The target was SsrA-binding protein from Candidatus Paceibacterota.

Target sequence: MLLIQNRRARFEYELGDSYVAGVVLEGHEVKSLRLKHGSLVGSFVRVTDGEAFLINAQISPYSFANNPDHDPRRTRKLLLSKQEIRDIAQSVLIKNQTLVPLAFLLEHNKIKLKFALAVGRKKGDKRKYLRERAEKRDREAEIS

Starting minibinder sequence: EPKIPQEAIERFQKAVRKTAKVLLEAVKAGQISKEQALKTIYYDIRKFLRRQGVKKPTPQQVQNIIKSDKRLYELMQELEAQ

Predicted structure:
């Protein structure tokens, strides 16, 4: 089940291989995400020293009275296998790519993060991408 | 005022060093502001103190956690200098 989607990711980036990770969350953050109260805009994944982190993702406060000192953009640890972390780190280094969060998902009552290797799009490539999407929609409308 | 076990402090300091390091790297890469990086680290320290029974963590108590670990202190100084 999709909870939060980074809608601009495919526009901003050319996306490569994707991964799904667990996320270390506080109980109130789980409640907020189940209500779809958050944003992945401007967030990143980074790997350092064999661990992966979700940086600058926003999870809105669930309860104002219980979270007077809350940081909605706190850094959160991601849960991946050691092999996955090594593979991701090597791909980032070799391909000079970034890691872009795509979605928070609810799978078997657990919140997961989908993210991908990504390269930023140039302005010309963005216009081409948008034109191709518009042409695809026009073709589909003619057939139906 | 509760007395916090030294082992709990050391386990927390080990964890928050990793957070501080990744945030310093992210600030240097332009992915996050220094202000947000510091806010997140201070939040983690205050949360630790509250979980240990400190009702209203003071800035001095936060600084004591930072200063009692040489590596964490160095990371925080470098982050402040960004």
């Amino acid at each position: 089940m999709l909870l939060i989607q980074n809608r601009r990711a495919r526009f901003e980036y050319e996306l490569g291989d994707s991964y799904v990770a667990g996320v270390v969350l506080e109980g109130h953050e789980v409640k907020s995400l189940r209500l779809k109260h958050g944003s992945l805009v401007g967030s990143f994944v980074r790997v350092t020293d064999g661990e992966a982190f979700l940086i600058n993702a926003q999870i809105s406060p669930y309860s104002f009275a219980n979270n007077p000192d809350h940081d909605p953009r706190r850094t959160r640890k991601l849960l991946l296998s050691k092999q996955e972390i090594r593979d991701i780190a090597q791909s980032v280094l070799i391909k000079n790519q970034t890691l872009v969060p795509l979605a928070f998902l609810l799978e078997h009552n657990k919140i997961k993060l989908k993210f991908a290797l990504a390269v930023g799009r140039k302005k010309g490539d963005k216009r081409k991408y948008l034109r191709e999407r518009a042409e695809k929609r026009d073709r589909e409308a003619e057939i139906s | 005022e509760p007395k916090i076990p030294q082992e709990a402090i050391e386990r927390f300091q080990k964890a928050v060093r990793k957070t501080a390091k990744v945030l310093l790297e992210a600030v240097k890469a332009g992915q996050i502001s220094k202000e947000q990086a510091l806010k997140t680290i201070y939040y983690d320290i205050r949360k630790f103190l509250r979980r240990q029974g400190v009702k209203k963590p003071t800035p001095q108590q936060v600084q004591n956690i930072i200063k009692s670990d040489k590596r964490l202190y160095e990371l925080m100084q470098e982050l402040e200098a960004q």

The structures and binding outcomes here all came from computation, and nothing was measured.

## Variant 1: T19I

The T19I form of the binder was predicted to grip the target more tightly, and it became the working design. Position 19, in the binder's first helix, rested against target T75 both before and after. Isoleucine keeps threonine's branched shape but is larger and nonpolar, which probably suited that packing. The improvement came even though binder T40 lost a hydrogen bond to the T75 backbone.

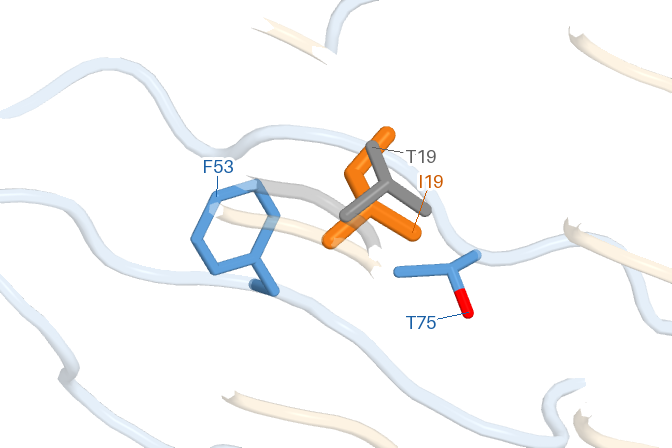
T19I near target F53 and T75, with the old side chain in gray, the new one in orange and target residues in blue. The close-ups each come from a single predicted structure, whose polar contacts are dashed; the description keeps to bonds found in a majority of the models.

## Variant 2: E25K

Once E25K was made, the modelled grip was looser than the working design's, so the glutamate stayed. From the first helix, E25 had formed a salt bridge with target R46 and a hydrogen bond with target T48. Lysine kept only the hydrogen bond, and putting a positive charge where an arginine's partner had been was the likely cost. Binder T40 also lost its hydrogen bond to target D71.

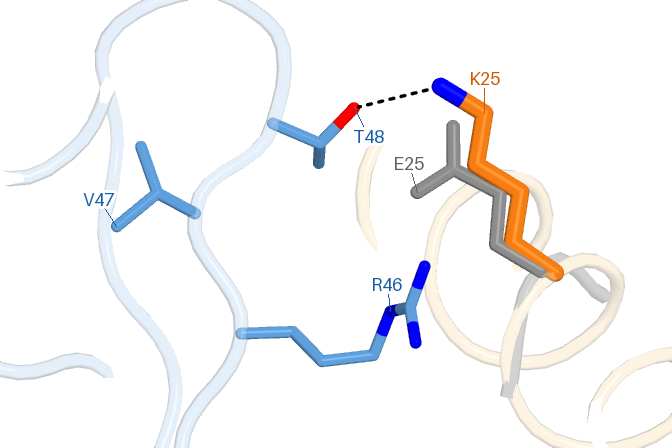
E25K beside target R46, V47 and T48.

## Variant 3: K18Y

The K18Y variant's affinity was estimated to be far lower than the working design's, and it was dropped. K18, in the first helix, had lain against target E51 and paired with its charge, which a neutral tyrosine cannot do. The variant could not be placed on the target with confidence, however, so the explanation remained uncertain.

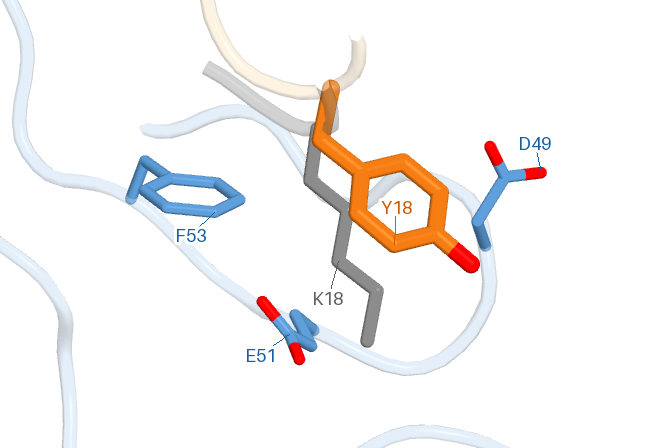
K18Y with target D49, E51 and F53.

## Variant 4: E1Q

The E1Q variant was expected to bind about as strongly as the working design, which was left unchanged. At the binder's N-terminus, neither glutamate nor glutamine made lasting contact with the target, so removing the charge apparently mattered little.

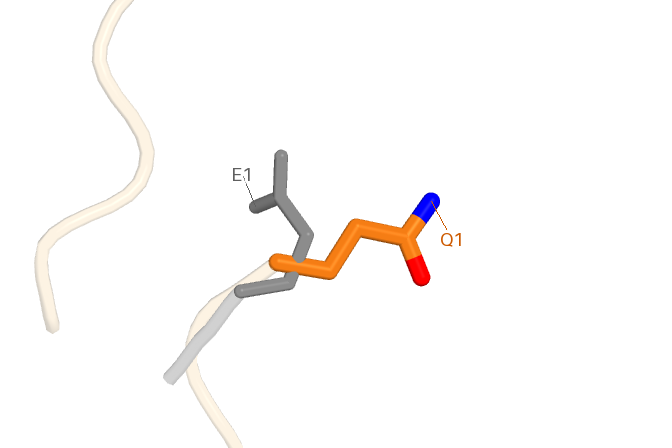
E1Q, with no target residue near enough to be drawn.

## Variant 5: Q31I

The prediction placed Q31I far below the working design, and it was discarded. Q31, in the loop between the binder's first two helices, had leaned on target F44 and hydrogen-bonded to target R46. Isoleucine still met the aromatic ring but had no polar group to offer the arginine, probably the central loss. Nearby packing shifted too: binder V22 came away from target R46 and I55, and binder L23 from I55, while binder I32 gained contact with I55.

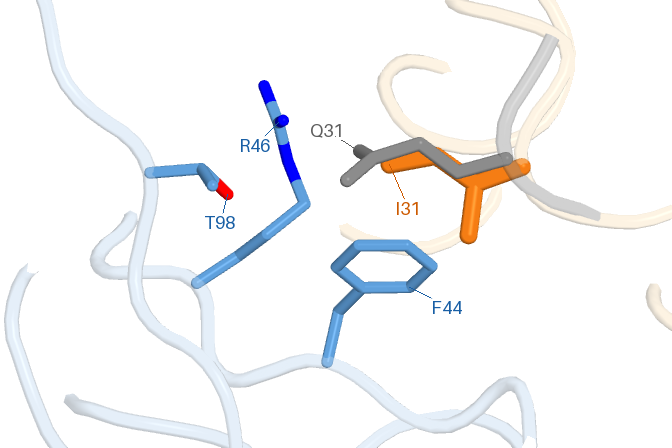
Q31I among target F44, R46 and T98.

## Variant 6: D44E

The D44E form was predicted to hold the target more tightly and was carried forward, alongside T19I. The aspartate, in the binder's second helix, had made no consistent contact, whereas glutamate formed a salt bridge with target R74. The charge was the same, so the extra methylene seemed to supply the reach needed to meet this loop arginine.

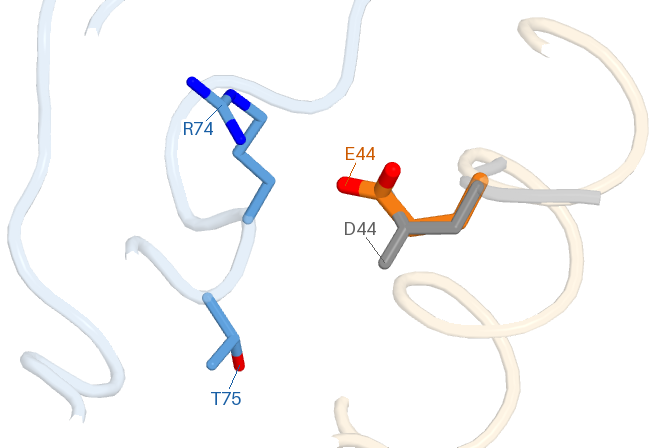
D44E next to target R74 and T75.

## Variant 7: Q36R

With Q36R in place, the computed grip was tighter again, and the swap joined the working design. Q36, in the second helix, had hydrogen-bonded to target D71 and lain along target R73. Arginine preserved the R73 packing and made a salt bridge with D71. That charge pairing plausibly outweighed the loss of contact between binder K39 and the same aspartate.

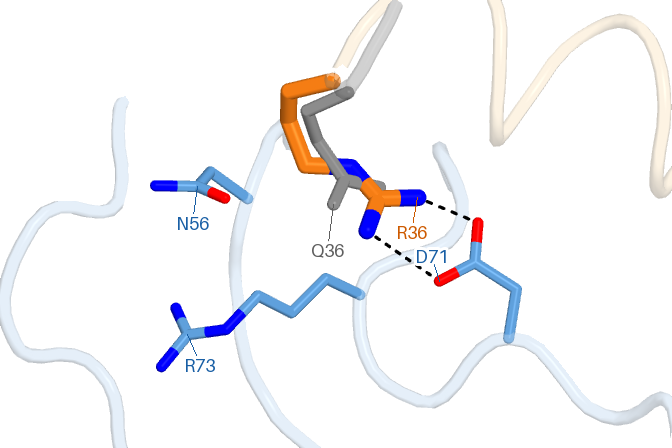
Q36R with target N56, D71 and R73.

## Variant 8: K18Y

K18Y, now made on the design carrying T19I, Q36R and D44E, had a lower estimated affinity than that working design and was not kept. This time the tyrosine could be seen lying against target D49, E51 and F53, but the lysine's salt bridge to E51 was gone. Broader packing apparently did not compensate for the missing charge, a reading consistent with the earlier K18Y result.

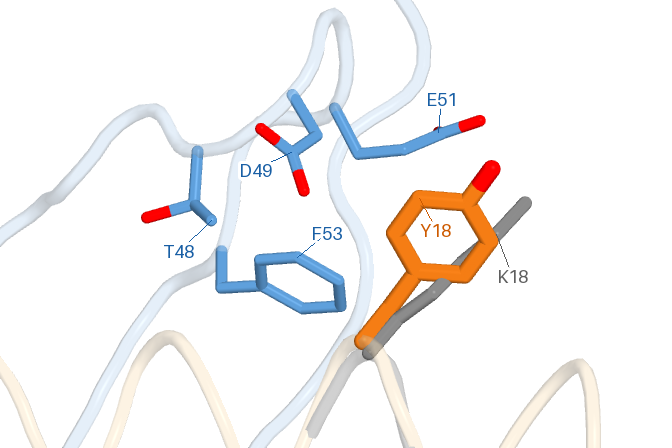
K18Y against target T48, D49, E51 and F53.

## Variant 9: V22L

The V22L variant was expected to bind much less strongly, so valine was retained. From the first helix, V22 sat against target strand residues R46, T48, F53 and I55, and leucine touched the same ones.

The differences lay around it. Binder K18 moved from target E51 toward T48 and D49, binder I19 left target T75, binder K21 lost its packing on D49, and binder A26 met target R46. I would infer that valine already filled the space, and that the longer side chain nudged the helix out of position.

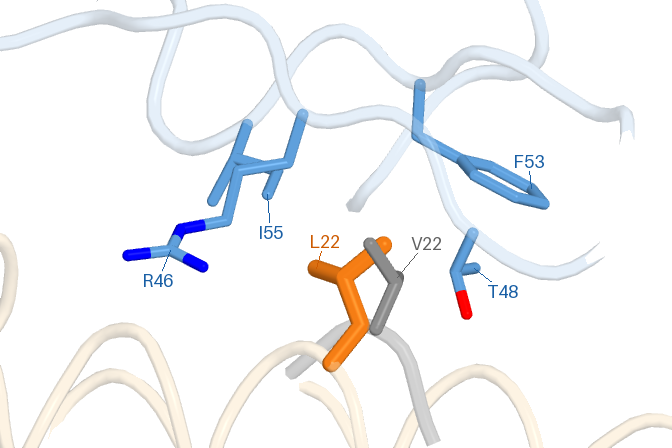
V22L surrounded by target R46, T48, F53 and I55.

## Variant 10: E44L

Modelling put E44L far below the working design, and the swap was rejected. Leucine gave up the glutamate's salt bridge with target R74 and found no stable contact in its place. A nonpolar side chain seemed to have little to offer opposite this charged part of the loop.

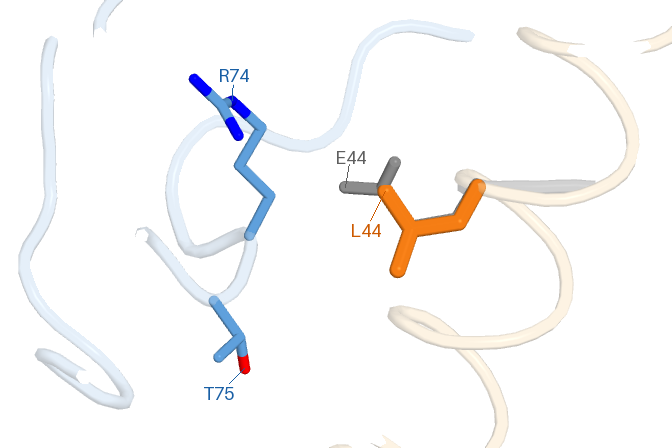
E44L near target R74 and T75.

## Variant 11: Q31N

The Q31N form was predicted to grip far less tightly and was set aside. Asparagine kept the amide and the contact with target F44, but, being a methylene shorter, apparently could not make the hydrogen bond to target R46. Binder E25 also lost its hydrogen bond to target T48, while binder K18 and I19 picked up target F53. Together with Q31I, this suggested that the position needed both glutamine's polar tip and its length.

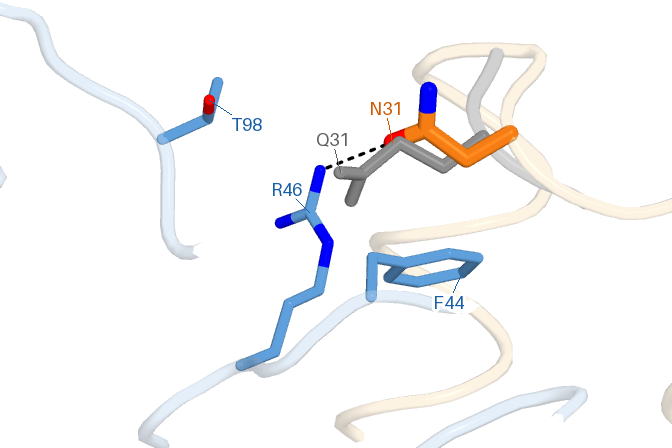
Q31N with target F44, R46 and T98.

## Variant 12: R36K

After R36K, the modelled hold on the target was looser, so arginine stayed. Lysine preserved the positive charge, yet lost both the salt bridge with target D71 and the packing on R73, and only grazed target N56. Binder Y43 also lost its hydrogen bond to target H70. Charge alone was evidently insufficient, and arginine's longer reach and flat, hydrogen-bonding guanidinium group probably fitted this loop better.

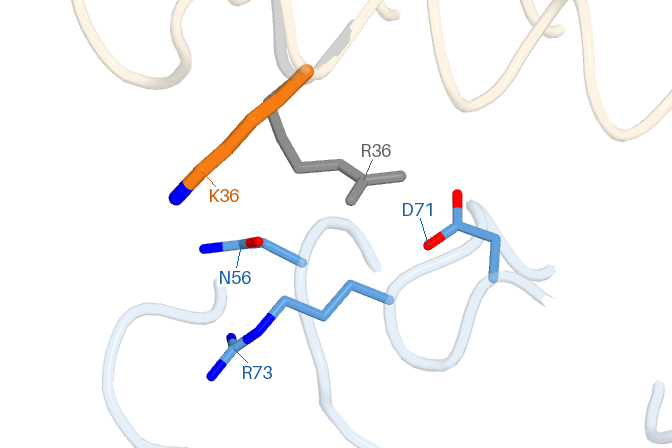
R36K beside target N56, D71 and R73.

## Variant 13: K21Y

Affinity for the K21Y variant was estimated to be lower than for the working design, and it went no further. K21, in the first helix, had rested on target T48 and D49 and formed a salt bridge with D49. Tyrosine merely brushed T48, and binder E25 lost its hydrogen bond to that threonine. As at position 18, an aromatic ring seemed a poor substitute for a lysine facing an acid.

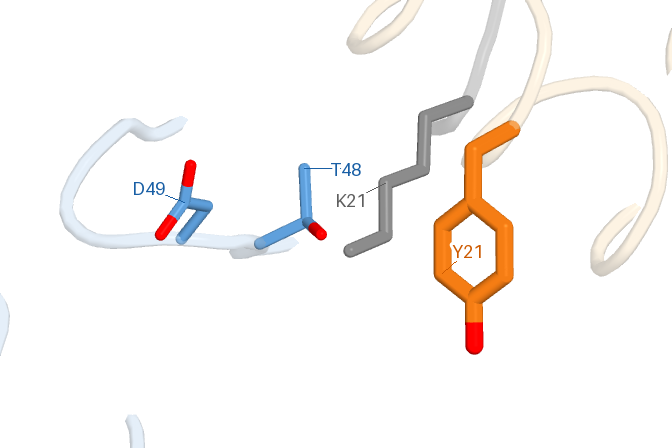
K21Y next to target T48 and D49.

## Variant 14: R51H

The R51H variant was expected to bind about as strongly as the working design and was not adopted. Binder R51, in the second helix, had only a glancing contact with target E26, and histidine had none that persisted. There was presumably little to lose at this edge of the interface.

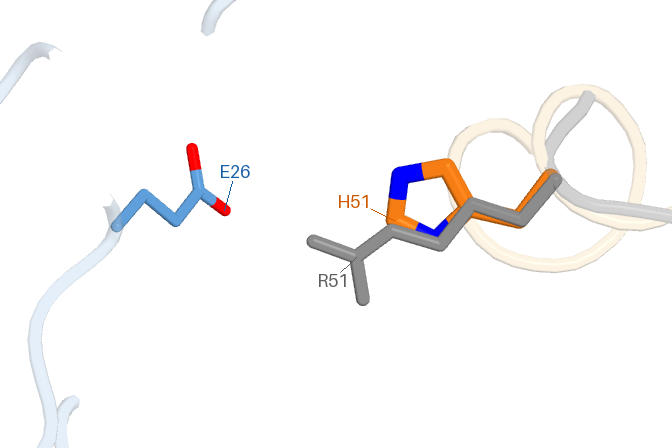
R51H near target E26.

## Variant 15: R50L

The calculation placed R50L roughly level with the working design, which kept its arginine. In the second helix, leucine still lay against target D69 but could not make R50's salt bridge to it. Binder Y43 also lost its hydrogen bond to target H70 and its packing on R74. Meanwhile binder R51 gained a salt bridge with target E26, which may have offset those losses.

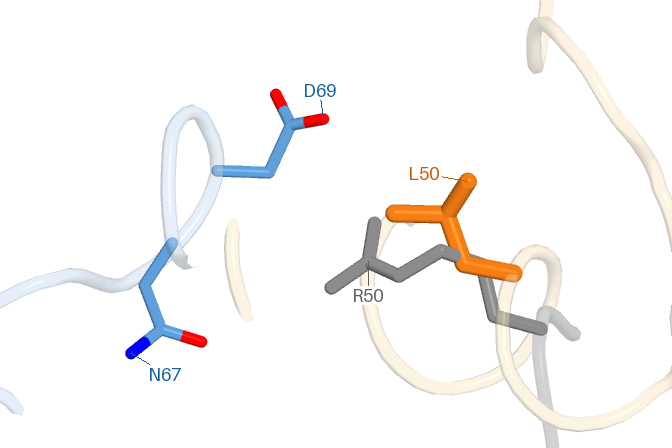
R50L with target N67 and D69.

## Variant 16: L23F

The L23F form was predicted to grip the target much less tightly, and leucine was kept. Both side chains touched target I55, but with phenylalanine other contacts along the binder's first helix gave way. I19 left target T75, K21 lost its packing on target D49 as K18 moved onto it, and E25 lost its hydrogen bond to target T48. The pattern resembled V22L, suggesting again that extra bulk disturbed the seating of the helix.

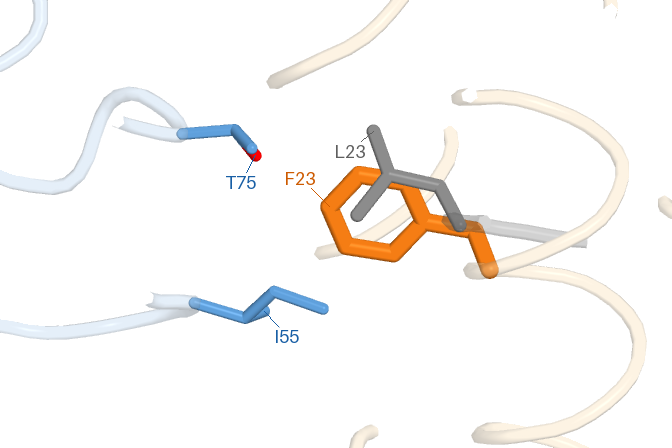
L23F with target I55 and T75.

## Variant 17: E44Q

Once E44Q was made, the computed grip was looser than the working design's, so glutamate remained. Glutamine is nearly the same size but neutral, and it only skimmed target R74 and T75, with no salt bridge. Binder Y43 also lost its hydrogen bond to target H70. Taken with the aspartate and leucine results, this implied that position 44 needed negative charge and sufficient length together.

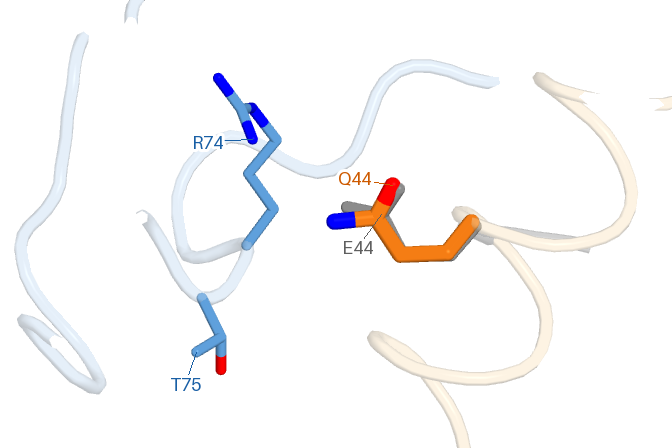
E44Q beside target R74 and T75.

## The final design

The best design overall carried T19I, Q36R and D44E. It was predicted to bind far better than the starting binder, and its interface was modelled with confidence.

Final sequence: EPKIPQEAIERFQKAVRKIAKVLLEAVKAGQISKERALKTIYYEIRKFLRRQGVKKPTPQQVQNIIKSDKRLYELMQELEAQ

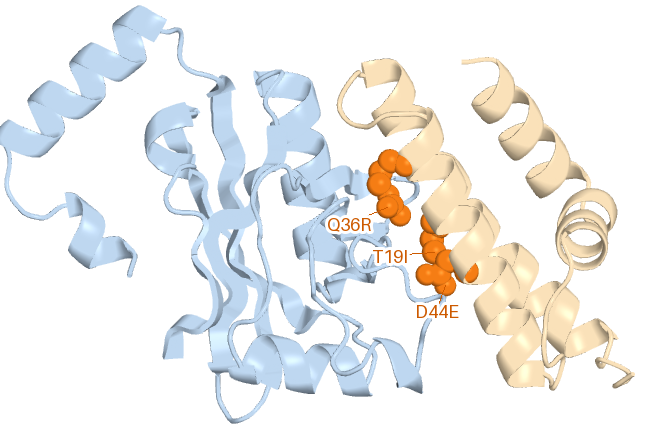
The whole final complex, with the target in pale blue, the binder in pale orange and the side chains that differ from the start as orange spheres.

## What this target wants

Against the target's strands, the predictions favored closely fitted aliphatic side chains: binder V22 on R46, T48, F53 and I55, and binder L23 on I55. At the neighboring loop residue T75, they preferred isoleucine to threonine at binder position 19. Around this patch they favored lysines at 18 and 21 for target E51 and D49, glutamate at 25 for target R46 and T48, and glutamine at 31 for target F44 and R46.

Along the target loop from D69 to T75, the predictions favored complementary charges with enough reach, namely arginine at 36 for D71 and glutamate at 44 for R74. Binder T40 and Y43 also engaged this loop, while binder R46 paired with target D69 and binder K47 with target E26, though none of these was varied. Binder positions 1, 50 and 51 tolerated the swaps tried.

The predictions argued against adding bulk at 22 or 23, replacing the lysines at 18 or 21 with tyrosine, reversing the charge at 25 and removing it at 44. They also disfavored seemingly conservative substitutes that missed their partners on the target: asparagine at 31, lysine at 36 and aspartate at 44.